User: The target is large ribosomal subunit protein bL17 from Gemmatimonas aurantiaca: MRHRKANRQLRRTSEQRLALLRNLATSLIEQGAIETTEAKAKELRPFVEKLITKARTGTLHARRLAGKHVHKREAADKLFQELGPAFATRPGGYTRILKTGHRKGDGAEMARIELILS

The starting binder is a nanobody: QVQLQESGGGLVQAGGSLRLSCTTSGFDGSAWYSSWFRQAPGEEREFVGAISWAGVKTDYADSVKGRFTISRDNAKNTFYLQMNSLKTEDTAVYYCAKSTRSRSGGRVEEYNYWGQGTQVTVSS

This is the structural model for those sequences.
Amino acid sequence: MRHRKANRQLRRTSEQRLALLRNLATSLIEQGAIETTEAKAKELRPFVEKLITKARTGTLHARRLAGKHVHKREAADKLFQELGPAFATRPGGYTRILKTGHRKGDGAEMARIELILS
Amino acid sequence: QVQLQESGGGLVQAGGSLRLSCTTSGFDGSAWYSSWFRQAPGEEREFVGAISWAGVKTDYADSVKGRFTISRDNAKNTFYLQMNSLKTEDTAVYYCAKSTRSRSGGRVEEYNYWGQGTQVTVSS
């Protein structure tokens, strides 16, 4: 009973974490930069960079796969029509993370994650 | 809200060059296209050119192609119109505009935000 309750909590936490990453990735794609905790920025980086890698290929299959995570049509269009081509010749490292200090209330380490567009 | 402000207009002799700037404030990153339009007295507002958010797409009116170049500096929230080989026909009020739609053509109604305009006068 406790084991099943703990597994259910772990699964719910994993689902909540994925939903957060999807929302953060969408915001980053729409805005070009976002501020969040350093921990979330570091977790977001590989997630969104995989999306950008799919966008570089530009295929319908890649669009469908990325669409599982990027639900807003405008964000998916920006990802595939702008970001994919913009990074087409870059070997990787599409984002940077800059530390921005600590949040007052809880002292969380904050960071800005941004797309490296020239 | 998003505010656009043009600068760099003025009087220039035919064959000369001028660079217009459009600085944006209050922008939330939703814009897809940054564009220049122009309007001569008694005429309709005319598309000059557009550049996409990441700069991968550009489009120009045939009348300015090869003479005008749009560029962007997202770090400064500014985009530009470099106008070379100016003609008296280029005399107009120039407006910067931004669209929030992923599809954008050269039509005025596709643009959500507009500057107040800057006068460019080309003398012979």

How does it sit on the target?

Advisor: All structures and binding effects here are computed, not measured, and reflect how a structure prediction model judges the interface. Numbering is sequential, without an antibody scheme.

In the binder's CDR1 loop, Trp32 lies against a target helix. In CDR2, Trp53 reaches target Leu83 and Leu117, Val56 rests by target Pro85, and Lys57 hydrogen-bonds to target Gln81. Binder Ser52 and the backbones of Trp53 and Ala54 hydrogen-bond to target Glu82. In CDR3, Arg103 sits near the like-charged target Arg73.

User: Binder Val56 touches target Glu82, Pro85 and Ala86. Does asparagine in its place tighten binding?

Advisor: No, predicted binding is far weaker than for the starting design, and no reliable pose emerges. A polar amide probably suits this partly nonpolar patch less well than valine does.

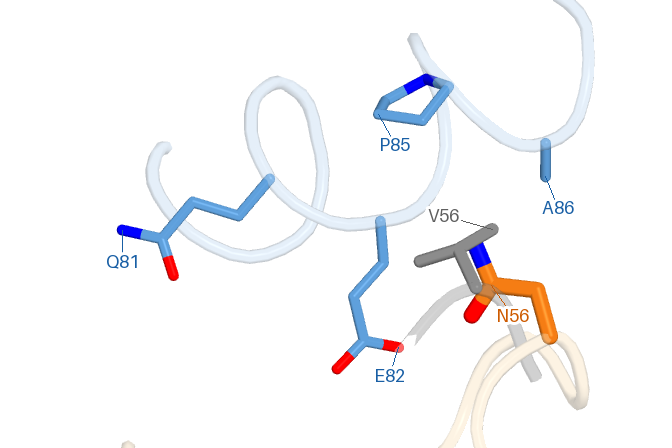
Asparagine (orange) in place of Val56 (gray), with target Glu82, Pro85 and Ala86 (blue). Here and below, any dashes link polar atoms that lie close in one sampled model; a bond that most other predictions lack is treated as absent in the text.

User: Binder Trp32 lies against target Asp77, Lys78 and Glu82. How does a mutant with aspartate there compare?

Advisor: Its predicted affinity falls far short of the start, with no dependable placement. Aspartate removes a broad ring and puts negative charge near two acidic target residues, both plausible costs.

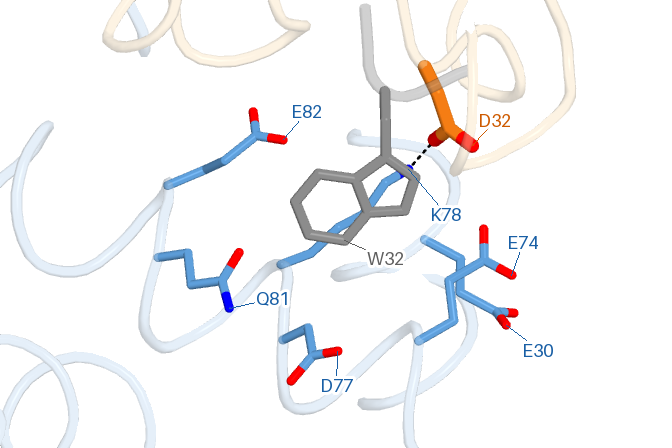
Aspartate in place of Trp32, with target Asp77, Lys78 and Glu82.

User: Binder Trp53 contacts target Gly32, Lys78, Leu83 and Leu117. Does glutamate in its place make a poorer binder?

Advisor: Yes, a much poorer one in the prediction, and its pose is uncertain. A carboxylate is probably costly to bury beside leucines.

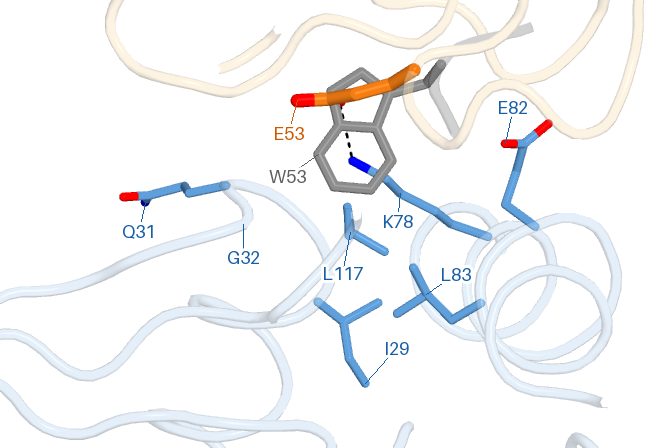
Glutamate in place of Trp53, with target Gly32, Lys78, Leu83 and Leu117.

User: Binder Thr100 grazes target Glu74, and Arg101 has no lasting contact. Does serine in place of each tighten binding?

Advisor: No, predicted binding is essentially unchanged, so the starting design stays. Ser100 still only brushes target Glu74 and Ser101 remains free, suggesting that these side chains contribute little.

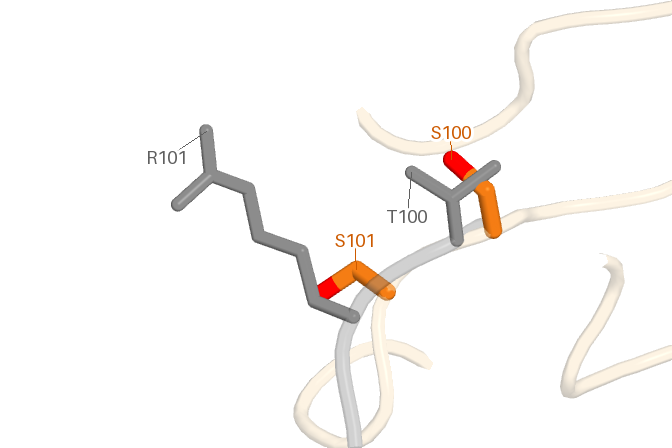
Serines in place of Thr100 and Arg101, with no target residue near enough to draw.

User: Binder Ser30 skims target Glu30 and Lys78, while Ser52 bonds to target Glu82. How do valine in place of Ser30 and threonine in place of Ser52 fare?

Advisor: The mutant is predicted to fall well below the start and cannot be placed reliably. Threonine's extra methyl might disturb the hydrogen bond, but either mutation could be responsible.

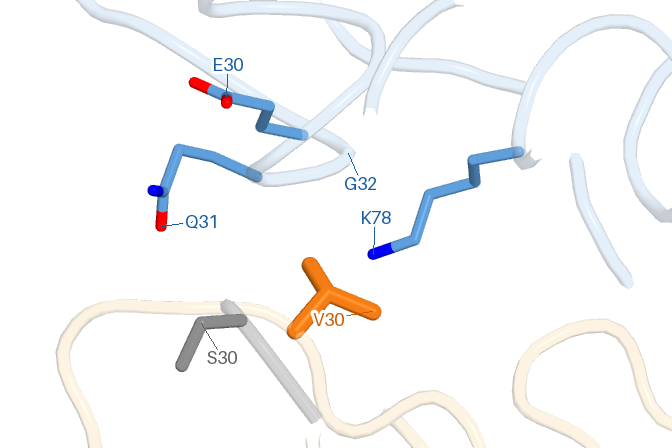
Valine in place of Ser30, overlaid on the earlier pose, with target Glu30 and Lys78.

User: Consider isoleucine in place of Ala31, tyrosine in place of Ala54 and threonine in place of Lys57. The old residues respectively graze target Lys78, contact Glu82 and bond to Gln81. Is this a poorer binder?

Advisor: No, it is predicted to bind better, and becomes the best design so far. Tyr54 hydrogen-bonds to the backbones of target Ile29 and Gly32, and its ring lies against residues including target Leu83, Leu115 and Leu117. Thr57 bonds to target Glu82, and the Ile31 backbone to target Lys78. Neighboring CDR1 residues also gain contacts, while Trp53 gives up target Gly32, Glu82 and Leu83.

Tyrosine seems to fill a nonpolar site that alanine cannot, with its hydroxyl satisfied at the rim, though the three mutations share the credit.

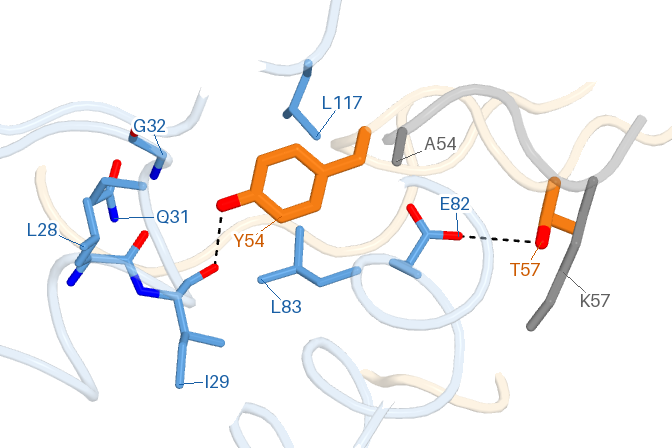
Tyrosine in place of Ala54 and threonine in place of Lys57, with target Ile29, Gly32, Glu82, Leu83 and Leu117.

User: Binder Trp53 now rests on target Lys78, and Gly106 has no steady partner. Do phenylalanine in place of Trp53 and arginine in place of Gly106 tighten binding?

Advisor: Yes, modelled binding is tighter, and both carry forward. Phe53 lies against target Gln31, while Arg106 makes no persistent contact. A smaller ring may fit better beside binder Tyr54, but the two effects cannot be separated.

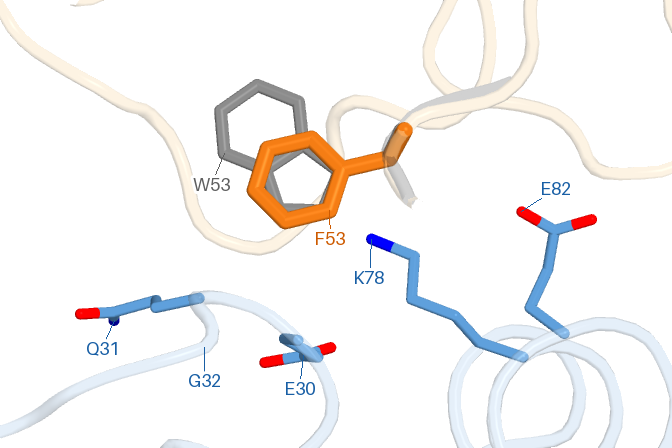
Phenylalanine in place of Trp53, with target Gln31 and Lys78.

User: How does tyrosine in place of Phe53, which touches target Gln31, compare with the best design so far?

Advisor: It falls short in predicted affinity. Tyr53 adds a hydrogen bond to the target Gln31 backbone and touches target Lys78, but binder Thr57 loses its bond to target Glu82. Accommodating the hydroxyl may shift the loop at a net cost.

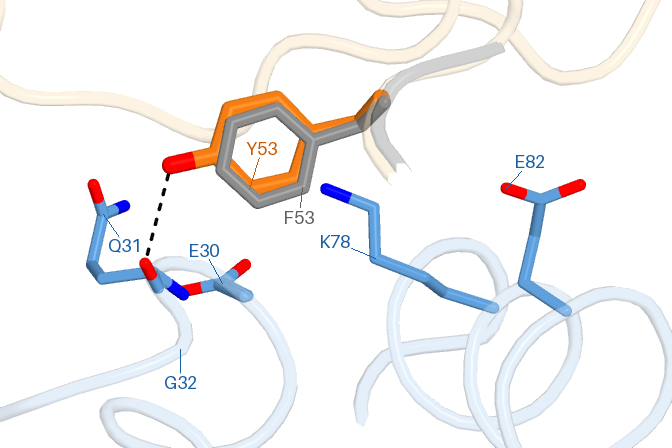
Tyrosine in place of Phe53, with target Gln31, Lys78 and Glu82.

User: The binder's Ile31 backbone bonds to target Lys78, while Trp32 bonds to target Glu74 and covers Asp77, Lys78, Gln81 and Glu82. Do alanine in place of Ile31 and proline in place of Trp32 make a poorer binder?

Advisor: Yes, a far poorer one by prediction, without a trustworthy pose. Proline removes the aromatic surface and may distort the loop, and alanine could add to the loss.

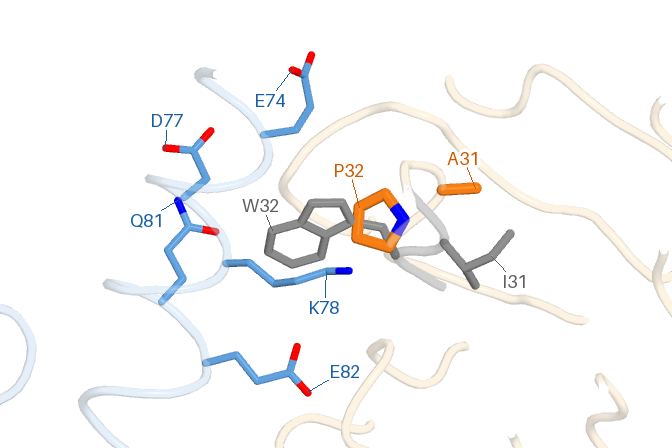
Proline in place of Trp32 and alanine in place of Ile31, with target Glu74, Asp77 and Lys78.

User: What about alanine in place of Ile31 and isoleucine in place of Trp32 along that same helix, plus serine in place of Val56, which touches target Glu82 and Ala86? Is binding tighter?

Advisor: No, it is predicted to be much weaker, and the pose is unresolved. All three mutations reduce nonpolar surface, a likely cost that cannot be assigned to any one.

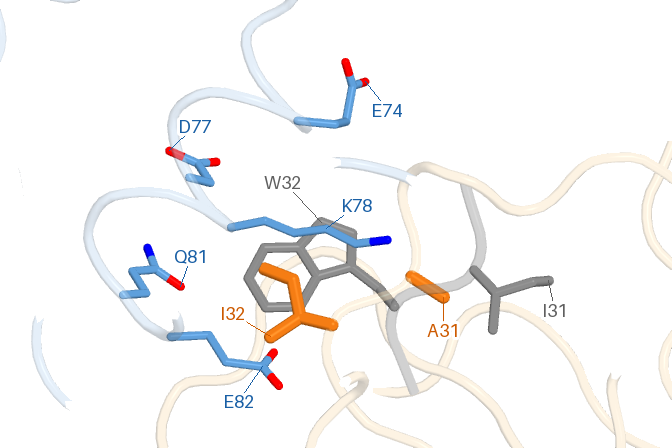
Isoleucine in place of Trp32 and alanine in place of Ile31, with target Asp77, Lys78 and Glu82.

User: How does tyrosine alone in place of Trp32, which spans target Glu74 to Glu82, compare?

Advisor: It is predicted to outperform the best design so far, and is kept. Tyr32 lies against target Glu74, Asp77 and Lys78, and exchanges the hydrogen bonds with Glu74 for ones with Gln81 and the Asp77 backbone. The binder's Val56 backbone gains a bond to target Glu82, although Tyr54 leaves target Lys78. Tyrosine apparently preserves a flat ring against the helix while placing its polar group better.

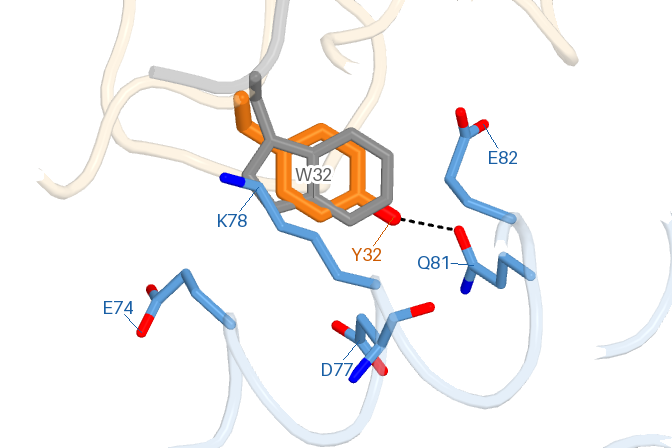
Tyrosine in place of Trp32, with target Glu74, Asp77, Lys78 and Gln81.

User: Does lysine in place of Val56, which touches and backbone-bonds to target Glu82, tighten binding?

Advisor: No, computed binding is far weaker. Lys56 touches target Glu82 and Pro85 but forms no salt bridge and loses the backbone bond. Binder Tyr32 also loses its bond to target Asp77, though Gly29 gains one to target Lys78. As with asparagine, the likely lesson is that this position suits a compact nonpolar residue, even with an acid nearby.

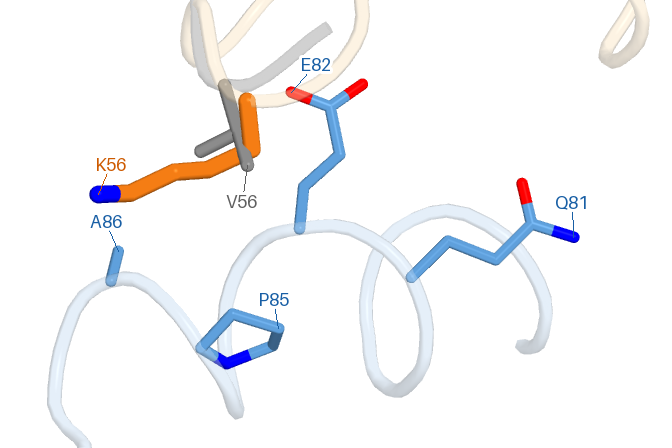
Lysine in place of Val56, with target Glu82 and Pro85.

User: Binder Tyr54 sits among the target's leucines, and Ser102 hydrogen-bonds to target Asp77. How do glycine in place of Tyr54 and tyrosine in place of Ser102 compare?

Advisor: Expected affinity falls far short, with no convincing pose. Glycine would vacate the leucine site, and the new tyrosine might crowd target Asp77; either could explain it.

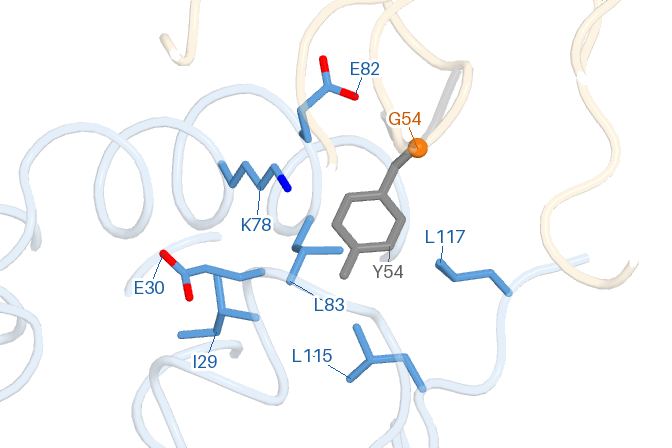
Glycine in place of Tyr54, overlaid on the earlier pose, with target Leu83, Leu115 and Leu117.

User: Take glycine in place of Ser30, isoleucine in place of Tyr32 and phenylalanine in place of Tyr54. The serine brushes target Glu30, and both tyrosines bond to target backbone. Is this a poorer binder?

Advisor: Yes, it is predicted to be much poorer. Phe54 still reaches the leucines but lacks the bonds to target Ile29 and Gly32. Ile32 retains only target Glu74, which Gly30 grazes, and Thr57 releases target Glu82. New backbone bonds elsewhere apparently cannot replace the lost ring and hydroxyls, though no single mutation is isolated.

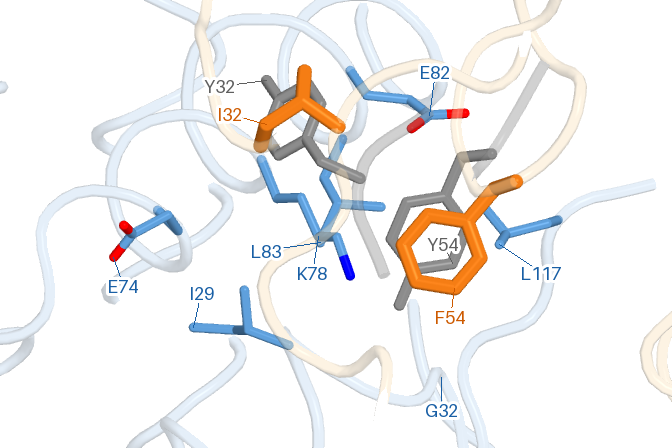
Phenylalanine in place of Tyr54 and isoleucine in place of Tyr32, with target Ile29, Gly32, Glu74 and Leu83.

User: Binder Tyr32 lines the helix, Phe53 touches target Gln31 and Lys78, and Val56 meets target Glu82. Do tryptophans in place of Tyr32 and Phe53, with threonine in place of Val56, tighten binding?

Advisor: No, predicted binding is far weaker, and no clear pose forms. The tryptophans undo earlier retained mutations and threonine adds polarity at position 56, so several costs may combine.

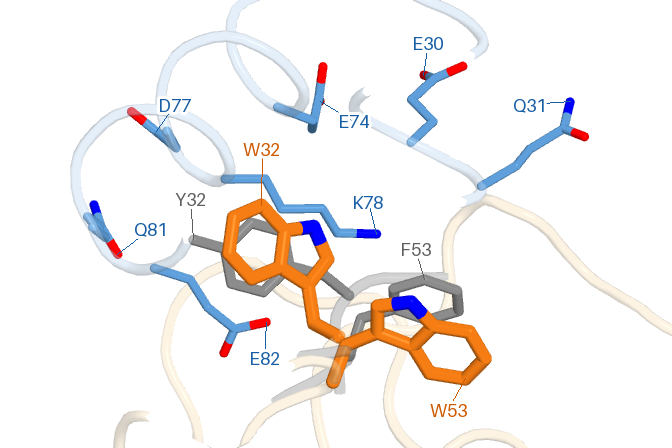
Tryptophans in place of Tyr32 and Phe53, with target Gln31, Asp77, Lys78 and Gln81.

User: How does tyrosine in place of Phe53, beside target Gln31 and Lys78, fare with proline in place of Thr57, which bonds to target Glu82?

Advisor: The mutant is predicted to fall far below the best design so far, and its placement is uncertain. Tyrosine here was already unfavorable in an earlier design, and proline probably adds to that by removing a hydrogen-bond donor and constraining the loop.

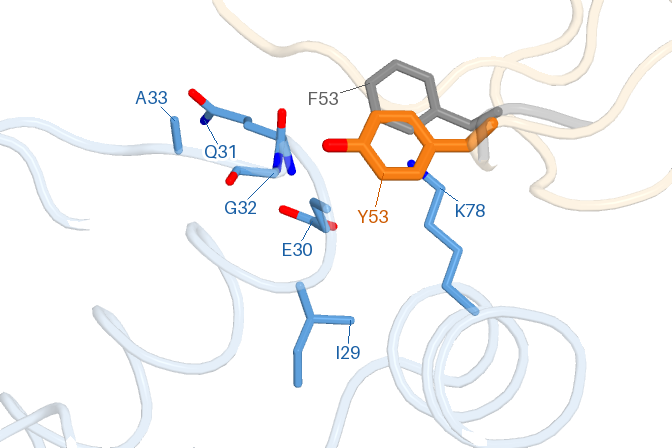
Tyrosine in place of Phe53, overlaid on the earlier pose, with target Gln31 and Lys78.

User: Which design is best overall?

Advisor: It is the one that introduces Tyr32: QVQLQESGGGLVQAGGSLRLSCTTSGFDGSIYYSSWFRQAPGEEREFVGAISFYGVTTDYADSVKGRFTISRDNAKNTFYLQMNSLKTEDTAVYYCAKSTRSRSGRRVEEYNYWGQGTQVTVSS

It differs from the start at Ile31, Tyr32, Phe53, Tyr54, Thr57 and Arg106. Its predicted binding is far better, and its interface is modelled with confidence.

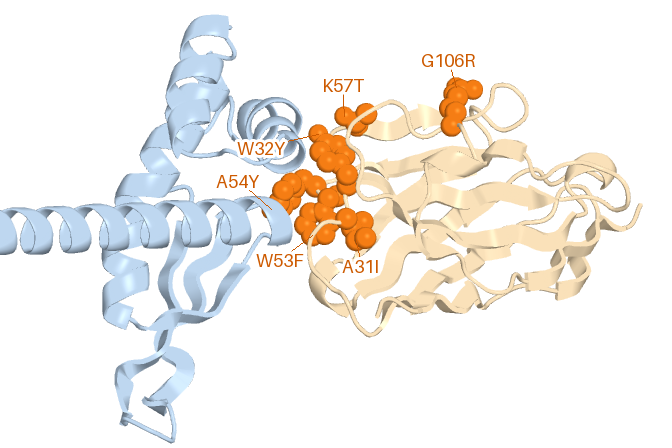
The final complex, with the target pale blue, the binder pale orange and the changed side chains as orange spheres.

User: What does this target want from a binder?

Advisor: The predictions favor two tyrosines that each combine ring packing with hydrogen bonds. One, at binder position 32, lies along the helix from target Glu74 to Gln81. The other, at 54, covers target Leu83, Leu115 and Leu117 while bonding to nearby backbone. They also favor phenylalanine at 53 and compact, nonpolar valine at 56. Small hydroxyl residues complete the modelled interface, with binder Ser52 and Thr57 engaging target Glu82 and Ser102 engaging target Asp77, though their individual value, like that of Ile31 and Arg106, is untested.

The predictions disfavor acids at 32 or 53, an added hydroxyl at 53, and polar or charged residues at 56. Combinations that remove the ring at 32 or 54, or put proline at 32 or 57, also fare poorly.